Student: What is the target, and where is its site?

Tutor: It is a GIY-YIG domain-containing protein, possibly just one domain of it. The site centers on a strand, flanked by helix and loop residues. All structures and binding outcomes here are computed predictions, not measurements.

Student: The target sequence is: MSYFTYILRCSDDSFYTGSTNDIEKRLHEHNNLKSGAHYTKIRRPVELVYHEVFETMSEARKREYVIKQLTRKEKMILIEDCET

The starting binder, a nanobody, is: DVQLVESGGGLVQAGGSLRVSCAASGRTFKEIAVGWFRQAPGKEREFVAAIIQVLSRTYYADSVKGRFTISRDSAKNTVYLQMNSLKPEDTAVYYCAASSIVRIGRPHRESNYQYWGQGTQVTVSS

Numbering runs sequentially along each chain, with no antibody scheme. How do they meet?

Tutor: The binder's CDR3 loop pairs with the target strand from Val49 to Val53 and reaches Leu78 through Asp81. CDR1 meets the target's Phe4, and CDR2 its Ile23 and Leu48. Each design is compared with the parent, the best so far.

Student: Suppose I say R103L would impair recognition of the target. True?

Tutor: True, predicted recognition is severely impaired. The binder's Arg103, in CDR3, lies against the target's Tyr50, Ile79 and Asp81, hydrogen-bonds to the Leu78 backbone and forms a salt bridge with Asp81. Leucine can supply neither polar link, which may be why no reliable pose emerges.

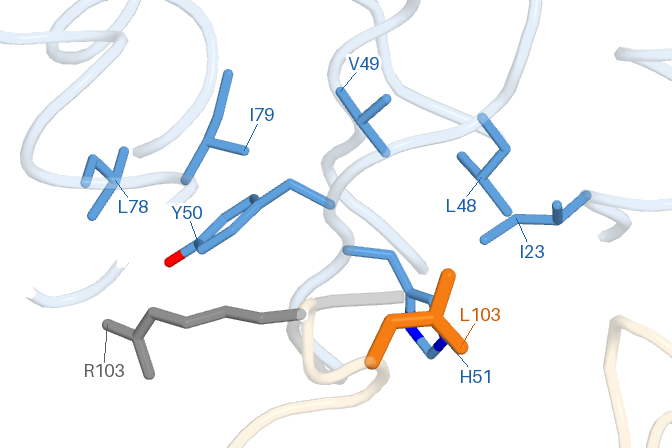
R103L overlaid on the parent's pose near target Tyr50, Leu78 and Ile79, with the old side chain gray, the new one orange and target residues blue. Throughout, dashed lines are the polar contacts of just the one model drawn; the text goes by what most predictions agree on, which may be fewer bonds.

Student: If you tried E31I, what would you anticipate?

Tutor: A large predicted improvement, making this the parent. In CDR1, Glu31 rests on the target's Phe4, whereas isoleucine makes no consistent contact. Its neighbors gain instead: Phe29 meets target Glu55, and Ile32 meets target His51 and Glu52. The benefit seems to come from the loop settling differently.

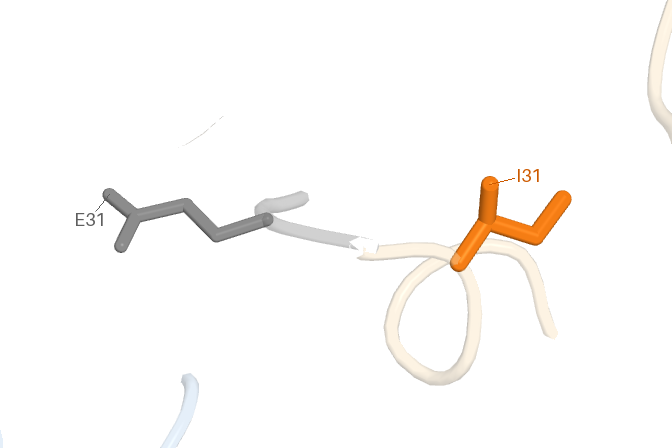
E31I, with the old binder overlaid on the new pose and no target residue close enough to draw.

Student: Is the variant with I52D and I104P a stronger binder?

Tutor: No, it is predicted to be weaker. In CDR2, Asp52 turns a glancing contact with target His51 into a hydrogen bond. In CDR3, Pro104 still touches target Val49 but loses Ile104's backbone bond to it and its contact with Leu48. The binder's Ile32 also trades target Glu52 for Phe4. Proline lacks a backbone NH, so broken strand pairing is a plausible cause, though not isolated.

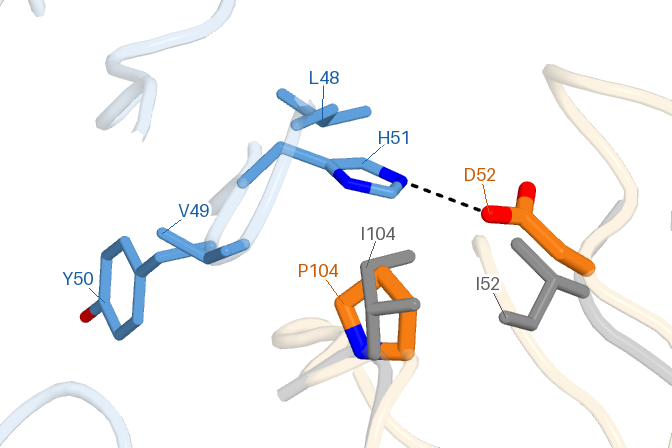
I104P and I52D beside target Leu48, Val49, Tyr50 and His51.

Student: How would K30L with I52D change engagement?

Tutor: It greatly weakens modeled engagement. Lys30, in CDR1, only grazes target Val53, and Ile52 only grazes His51; neither replacement holds a contact. Elsewhere, the binder's Arg106 and Arg109 lose their polar links to target Glu80, and Ile32 leaves Glu52. The damage is widespread, and neither mutation can be singled out.

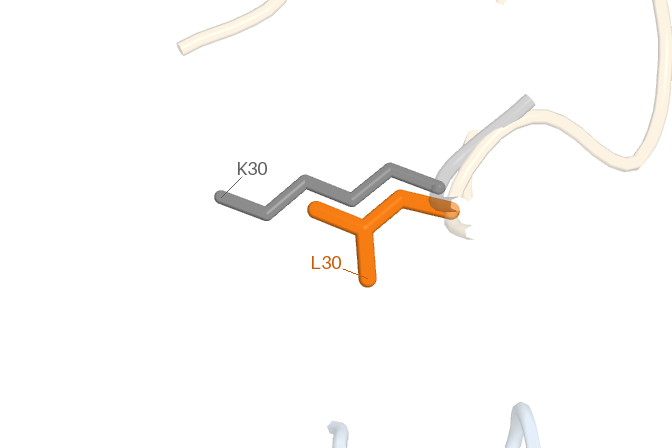
K30L, with the old binder overlaid on the new pose and no target residue near enough to show.

Student: R103Y would impair recognition. True?

Tutor: True, the predicted loss is large, with no dependable pose. Tyrosine offers a ring and a hydroxyl, but it is uncharged and stiffer than arginine. It probably cannot lie along target Tyr50 and Ile79 while also satisfying the Leu78 backbone and Asp81.

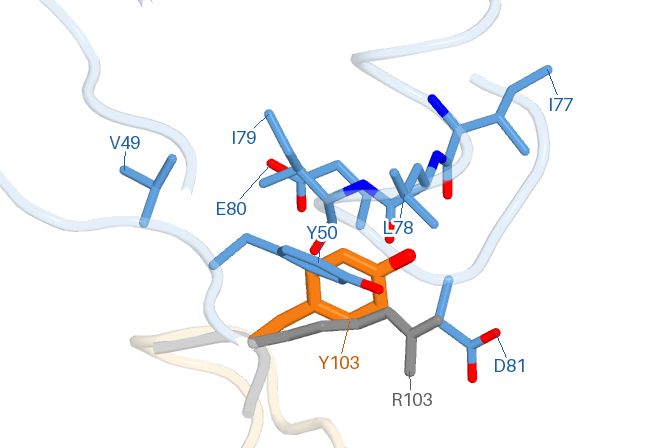
R103Y overlaid on the parent's pose near target Tyr50, Leu78, Ile79 and Asp81.

Student: What would you anticipate from F29I with R103P?

Tutor: A steep predicted decline, again without a trustworthy pose. Isoleucine removes the CDR1 ring that lies against target Phe54 and Glu55, while proline removes arginine's reach and charge and constrains the backbone. The other replacements of Arg103 suggest R103P could suffice, but F29I may contribute.

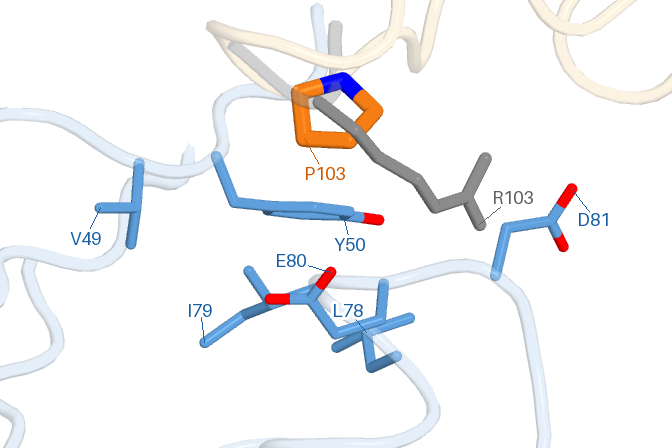
R103P overlaid on the parent's pose near target Tyr50, Leu78, Ile79 and Asp81.

Student: Is the variant with I52D and I101V a stronger binder?

Tutor: Yes, it is predicted to be stronger, and it becomes the parent. Asp52 hydrogen-bonds to target His51, which isoleucine only brushes. In CDR3, the smaller Val101 keeps isoleucine's contacts with target Tyr50 and Glu52, although the binder's Ile32 loses Glu52. The new bond may help, but I52D also appears in less favorable designs, and neither mutation is tested alone.

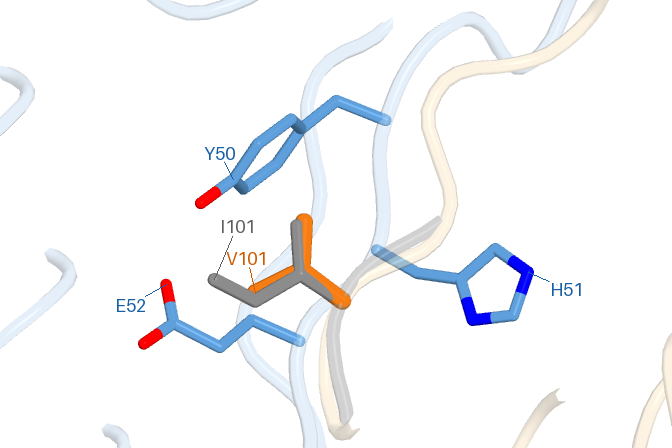
I101V beside target Tyr50, His51 and Glu52.

Student: How would I32N change engagement?

Tutor: It weakens predicted engagement. Ile32 sits against target His51 and Val53, and asparagine keeps both contacts while adding a hydrogen bond to His51. The contacts don't explain the decline. Perhaps, in these surroundings, the bond fails to repay the cost of taking an amide out of water.

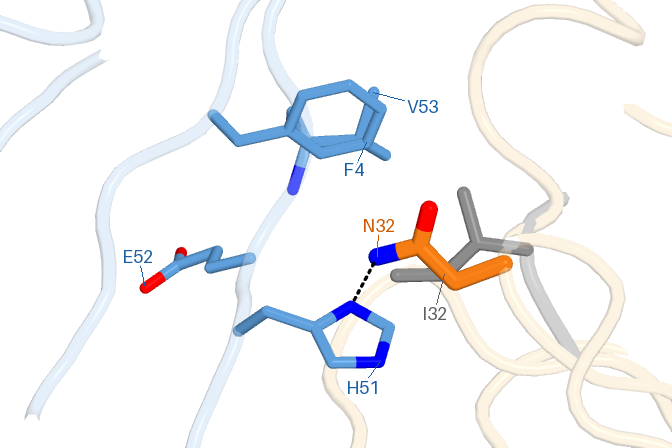
I32N among target Phe4, His51, Glu52 and Val53.

Student: F29S would impair recognition. True?

Tutor: True, and the predicted impairment is large. The binder's Phe29 covers target Phe54 and Glu55, while serine offers only a hydrogen bond to Glu55. That small polar contact apparently cannot replace the ring's broad surface.

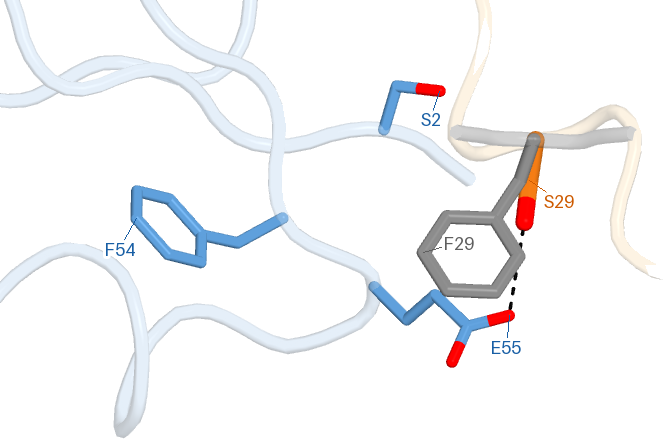
F29S near target Ser2, Phe54 and Glu55.

Student: If you tried L55G with R106Q, what would you anticipate?

Tutor: A large decline in predicted binding, with no reliable pose. In CDR2, Leu55 nestles against target Glu24 and Leu48; in CDR3, Arg106 forms a salt bridge with target Glu80. Glycine removes the first side chain and glutamine the second's charge, so either loss could matter.

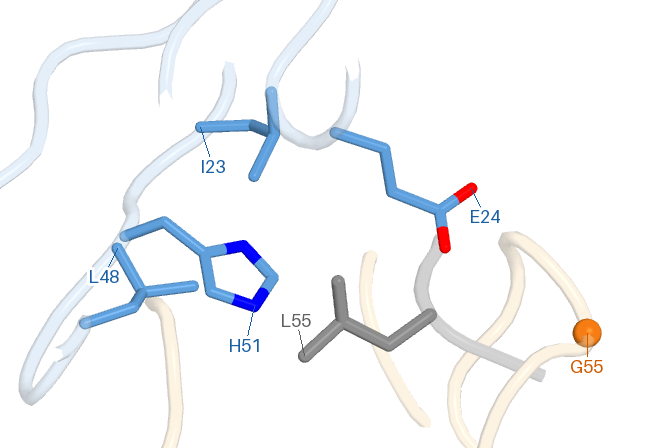
L55G overlaid on the parent's pose near target Ile23, Glu24, Leu48 and His51.

Student: Is the V54G variant a stronger binder?

Tutor: No, it is modeled as weaker. Val54, in CDR2, fits against target Phe4, Ile23 and His51, whereas glycine only skims Ile23, Glu24 and His51. The binder's Leu55 gains Ile23, its Ile32 trades His51 for Phe4, and its Phe29 loses Phe54. In this parent, the rearrangement seems not to make up for the missing valine.

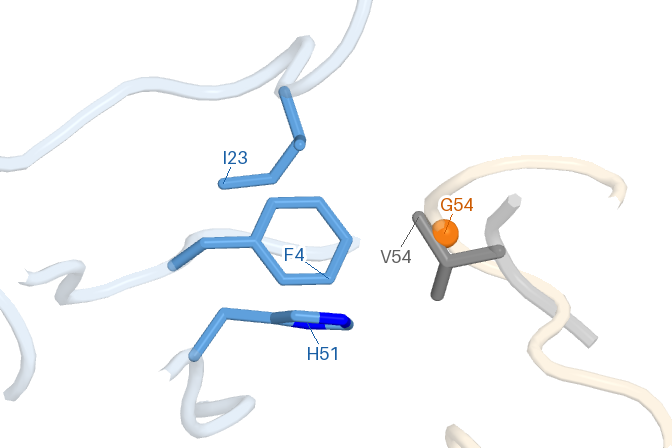
V54G beside target Phe4, Ile23 and His51.

Student: How would L55K with R106Y change engagement?

Tutor: It sharply weakens predicted engagement. Lys55 keeps leucine's contacts with target Glu24 and Leu48 and adds a salt bridge to Glu24. Tyr106 still touches target Glu80 but loses that salt bridge. The exchange may be unequal, or a charge near Leu48 may be costly; this pair cannot tell us which.

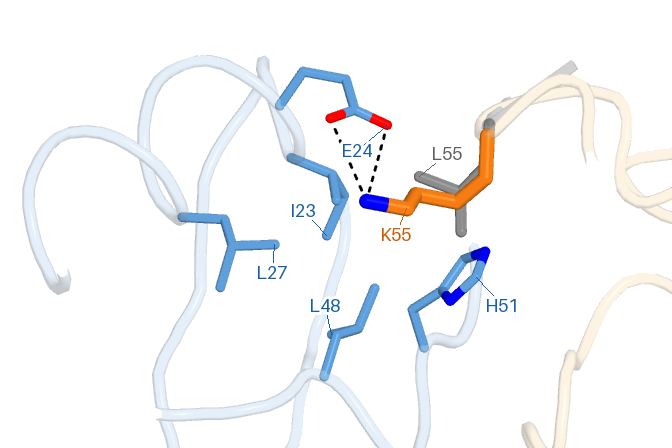
L55K among target Ile23, Glu24, Leu27, Leu48 and His51.

Student: S100I would impair recognition. True?

Tutor: True, predicted recognition falls steeply, and no convincing pose remains. The binder's Ser100 pairs backbone to backbone with target Val53. Isoleucine could make the same bond in principle, so its branched bulk may be crowding this end of the pairing or reshaping CDR3.

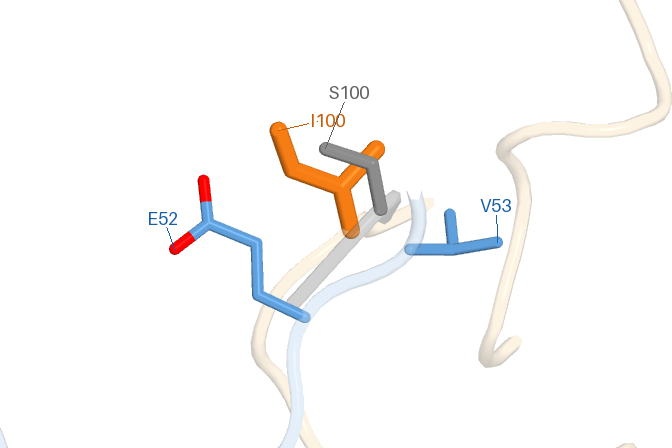
S100I overlaid on the parent's pose beside target Glu52 and Val53.

Student: What would you anticipate from F29S with N112Q?

Tutor: A predicted decline. Ser29 again swaps the ring's contacts with target Phe54 and Glu55 for a hydrogen bond to Glu55. In CDR3, asparagine and glutamine at 112 both just graze target Asp81. The drop is milder than with F29S alone, so N112Q may soften it, though its contacts don't show how.

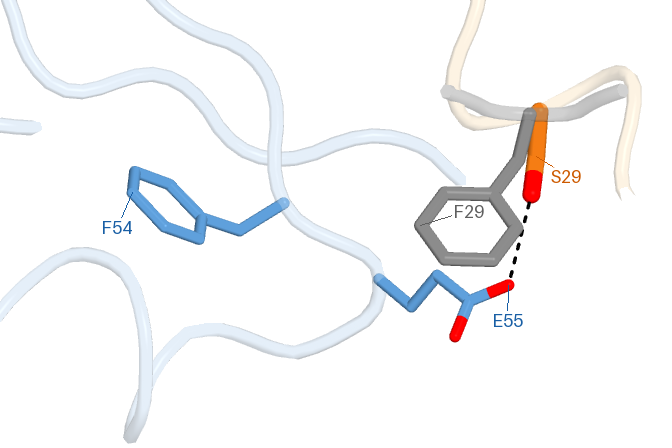
F29S beside target Phe54 and Glu55.

Student: Is the variant with R103E and R109Y a stronger binder?

Tutor: No, it is predicted to be far weaker, with no dependable pose. In this parent, Arg103 lacks the salt bridge but still touches target Tyr50, Ile79 and Asp81 and bonds to the Leu78 backbone. Arg109 bonds to the target's Glu80 backbone. Both positive charges disappear, and glutamate may be repelled by this acidic patch, though the effects aren't separated.

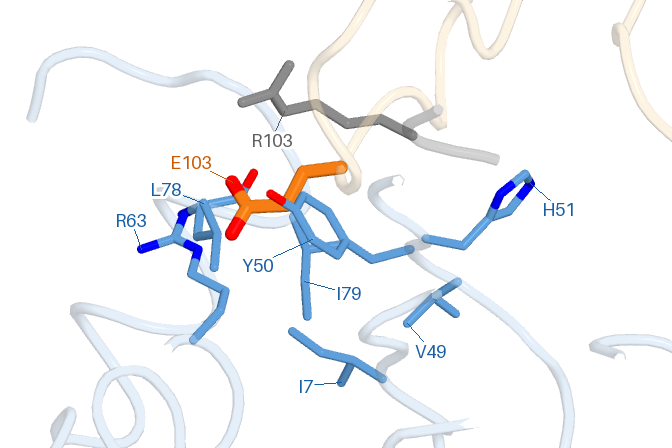
R103E overlaid on the parent's pose near target Tyr50, Arg63, Leu78 and Ile79.

Student: How would V101P change engagement?

Tutor: It greatly weakens computed engagement. Proline keeps valine's contacts with target Tyr50 and Glu52, but the neighboring Ser100 loses its backbone-to-backbone bond with target Val53, bonding to that backbone through its side chain instead. Proline's ring probably distorts the strand pairing.

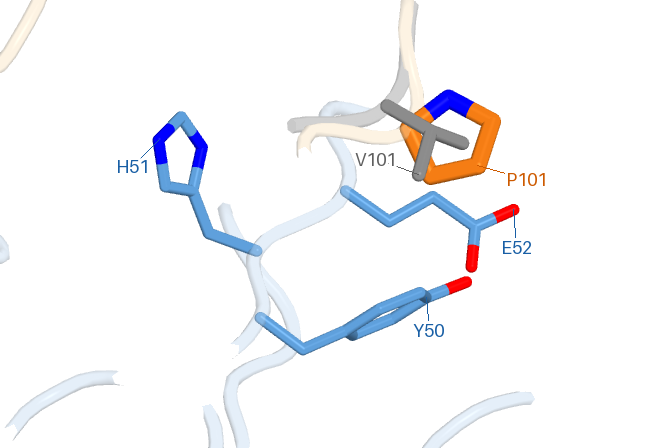
V101P beside target Tyr50, His51 and Glu52.

Student: I32V with V102L would impair recognition. True?

Tutor: True, the predicted impairment is large. Val32 still touches target His51 and Val53. In CDR3, Leu102 retains valine's contact and backbone bond with His51. The only contact lost is between binder Phe29 and target Phe54, which hardly explains such a drop. The fit around His51 may be sensitive to side-chain shape.

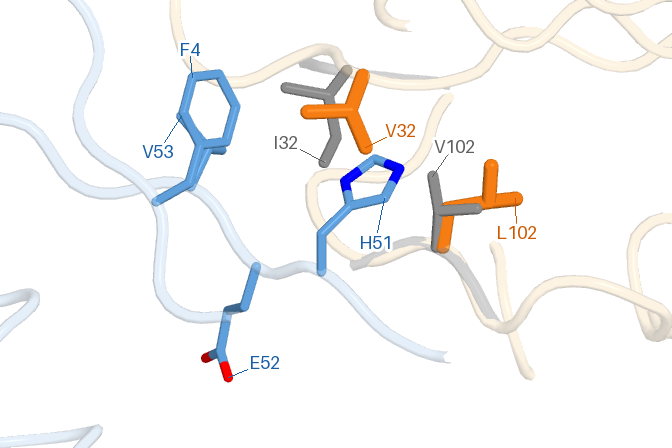
I32V and V102L among target Phe4, His51, Glu52 and Val53.

Student: If you tried I32N with V54G, what would you anticipate?

Tutor: A predicted improvement, so both are carried forward. Asn32 keeps isoleucine's contact with target Val53 and hydrogen-bonds to both the side chain and backbone of His51. Gly54 only brushes target Phe4 and His51, while the binder's Leu55 picks up Ile23 and its Phe29 loses Phe54. Each mutation alone is unfavorable in the same parent. Removing valine may give asparagine room for the backbone bond it lacks with I32N alone.

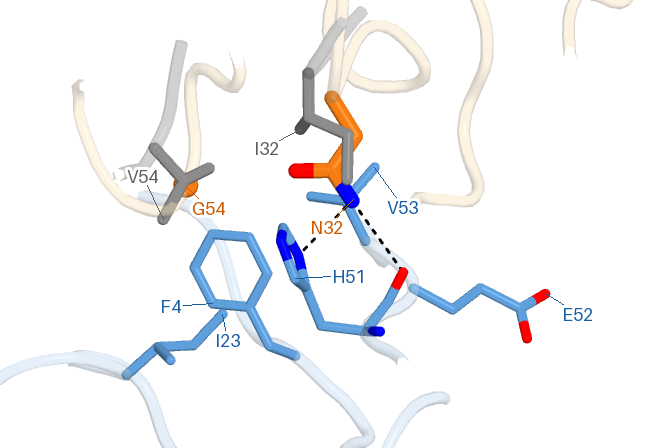
I32N and V54G among target Phe4, Ile23, His51, Glu52 and Val53.

Student: Which design is best overall?

Tutor: That last one, carrying E31I, I32N, I52D, V54G and I101V. It has a confidently modeled interface and is predicted to bind far better than the start.

Its sequence is: DVQLVESGGGLVQAGGSLRVSCAASGRTFKINAVGWFRQAPGKEREFVAAIDQGLSRTYYADSVKGRFTISRDSAKNTVYLQMNSLKPEDTAVYYCAASSVVRIGRPHRESNYQYWGQGTQVTVSS

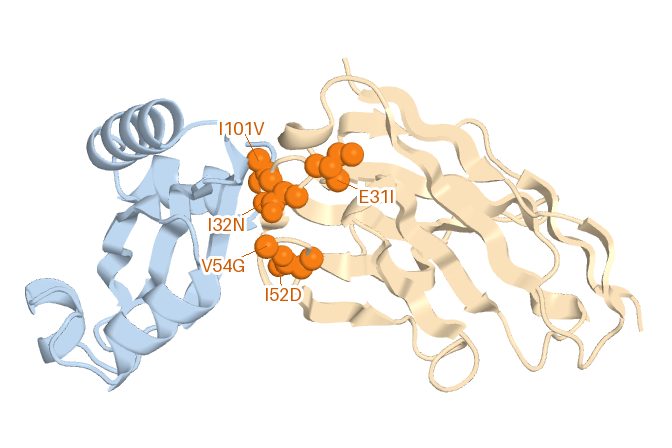
The final complex, with the target pale blue, the binder pale orange and side chains that differ from the start as orange spheres.

Student: So what does this target want from a binder?

Tutor: The predictions favor an intact CDR3 strand, with binder residues 100, 102 and 104 pairing to target Val53, His51 and Val49. That means a small serine at 100 and branched nonpolar residues after it: valine at 101 and 102, isoleucine at 104. Position 103 favors arginine, long enough to lie along target Tyr50 and Ile79 and bond to the Leu78 backbone. Arg106, Arg109 and Ser111 meet the target's acidic Glu80 and Asp81, although their individual worth is untested.

In the other loops, the predictions favor phenylalanine at 29 near target Glu55, and isoleucine over glutamate at 31. The best design keeps leucine at 55 against target Ile23, Glu24 and Leu48. Around target His51, it uses Asp52 and Asn32 as hydrogen-bond partners, with Asn32 favored only alongside Gly54.

The predictions argue against proline in the paired strand, bulk at 100, replacing Arg103, and trading the ring at 29 for a lone hydrogen bond. They also caution against dismissing a mutation on its solo result, since two that are unfavorable apart can be favorable together.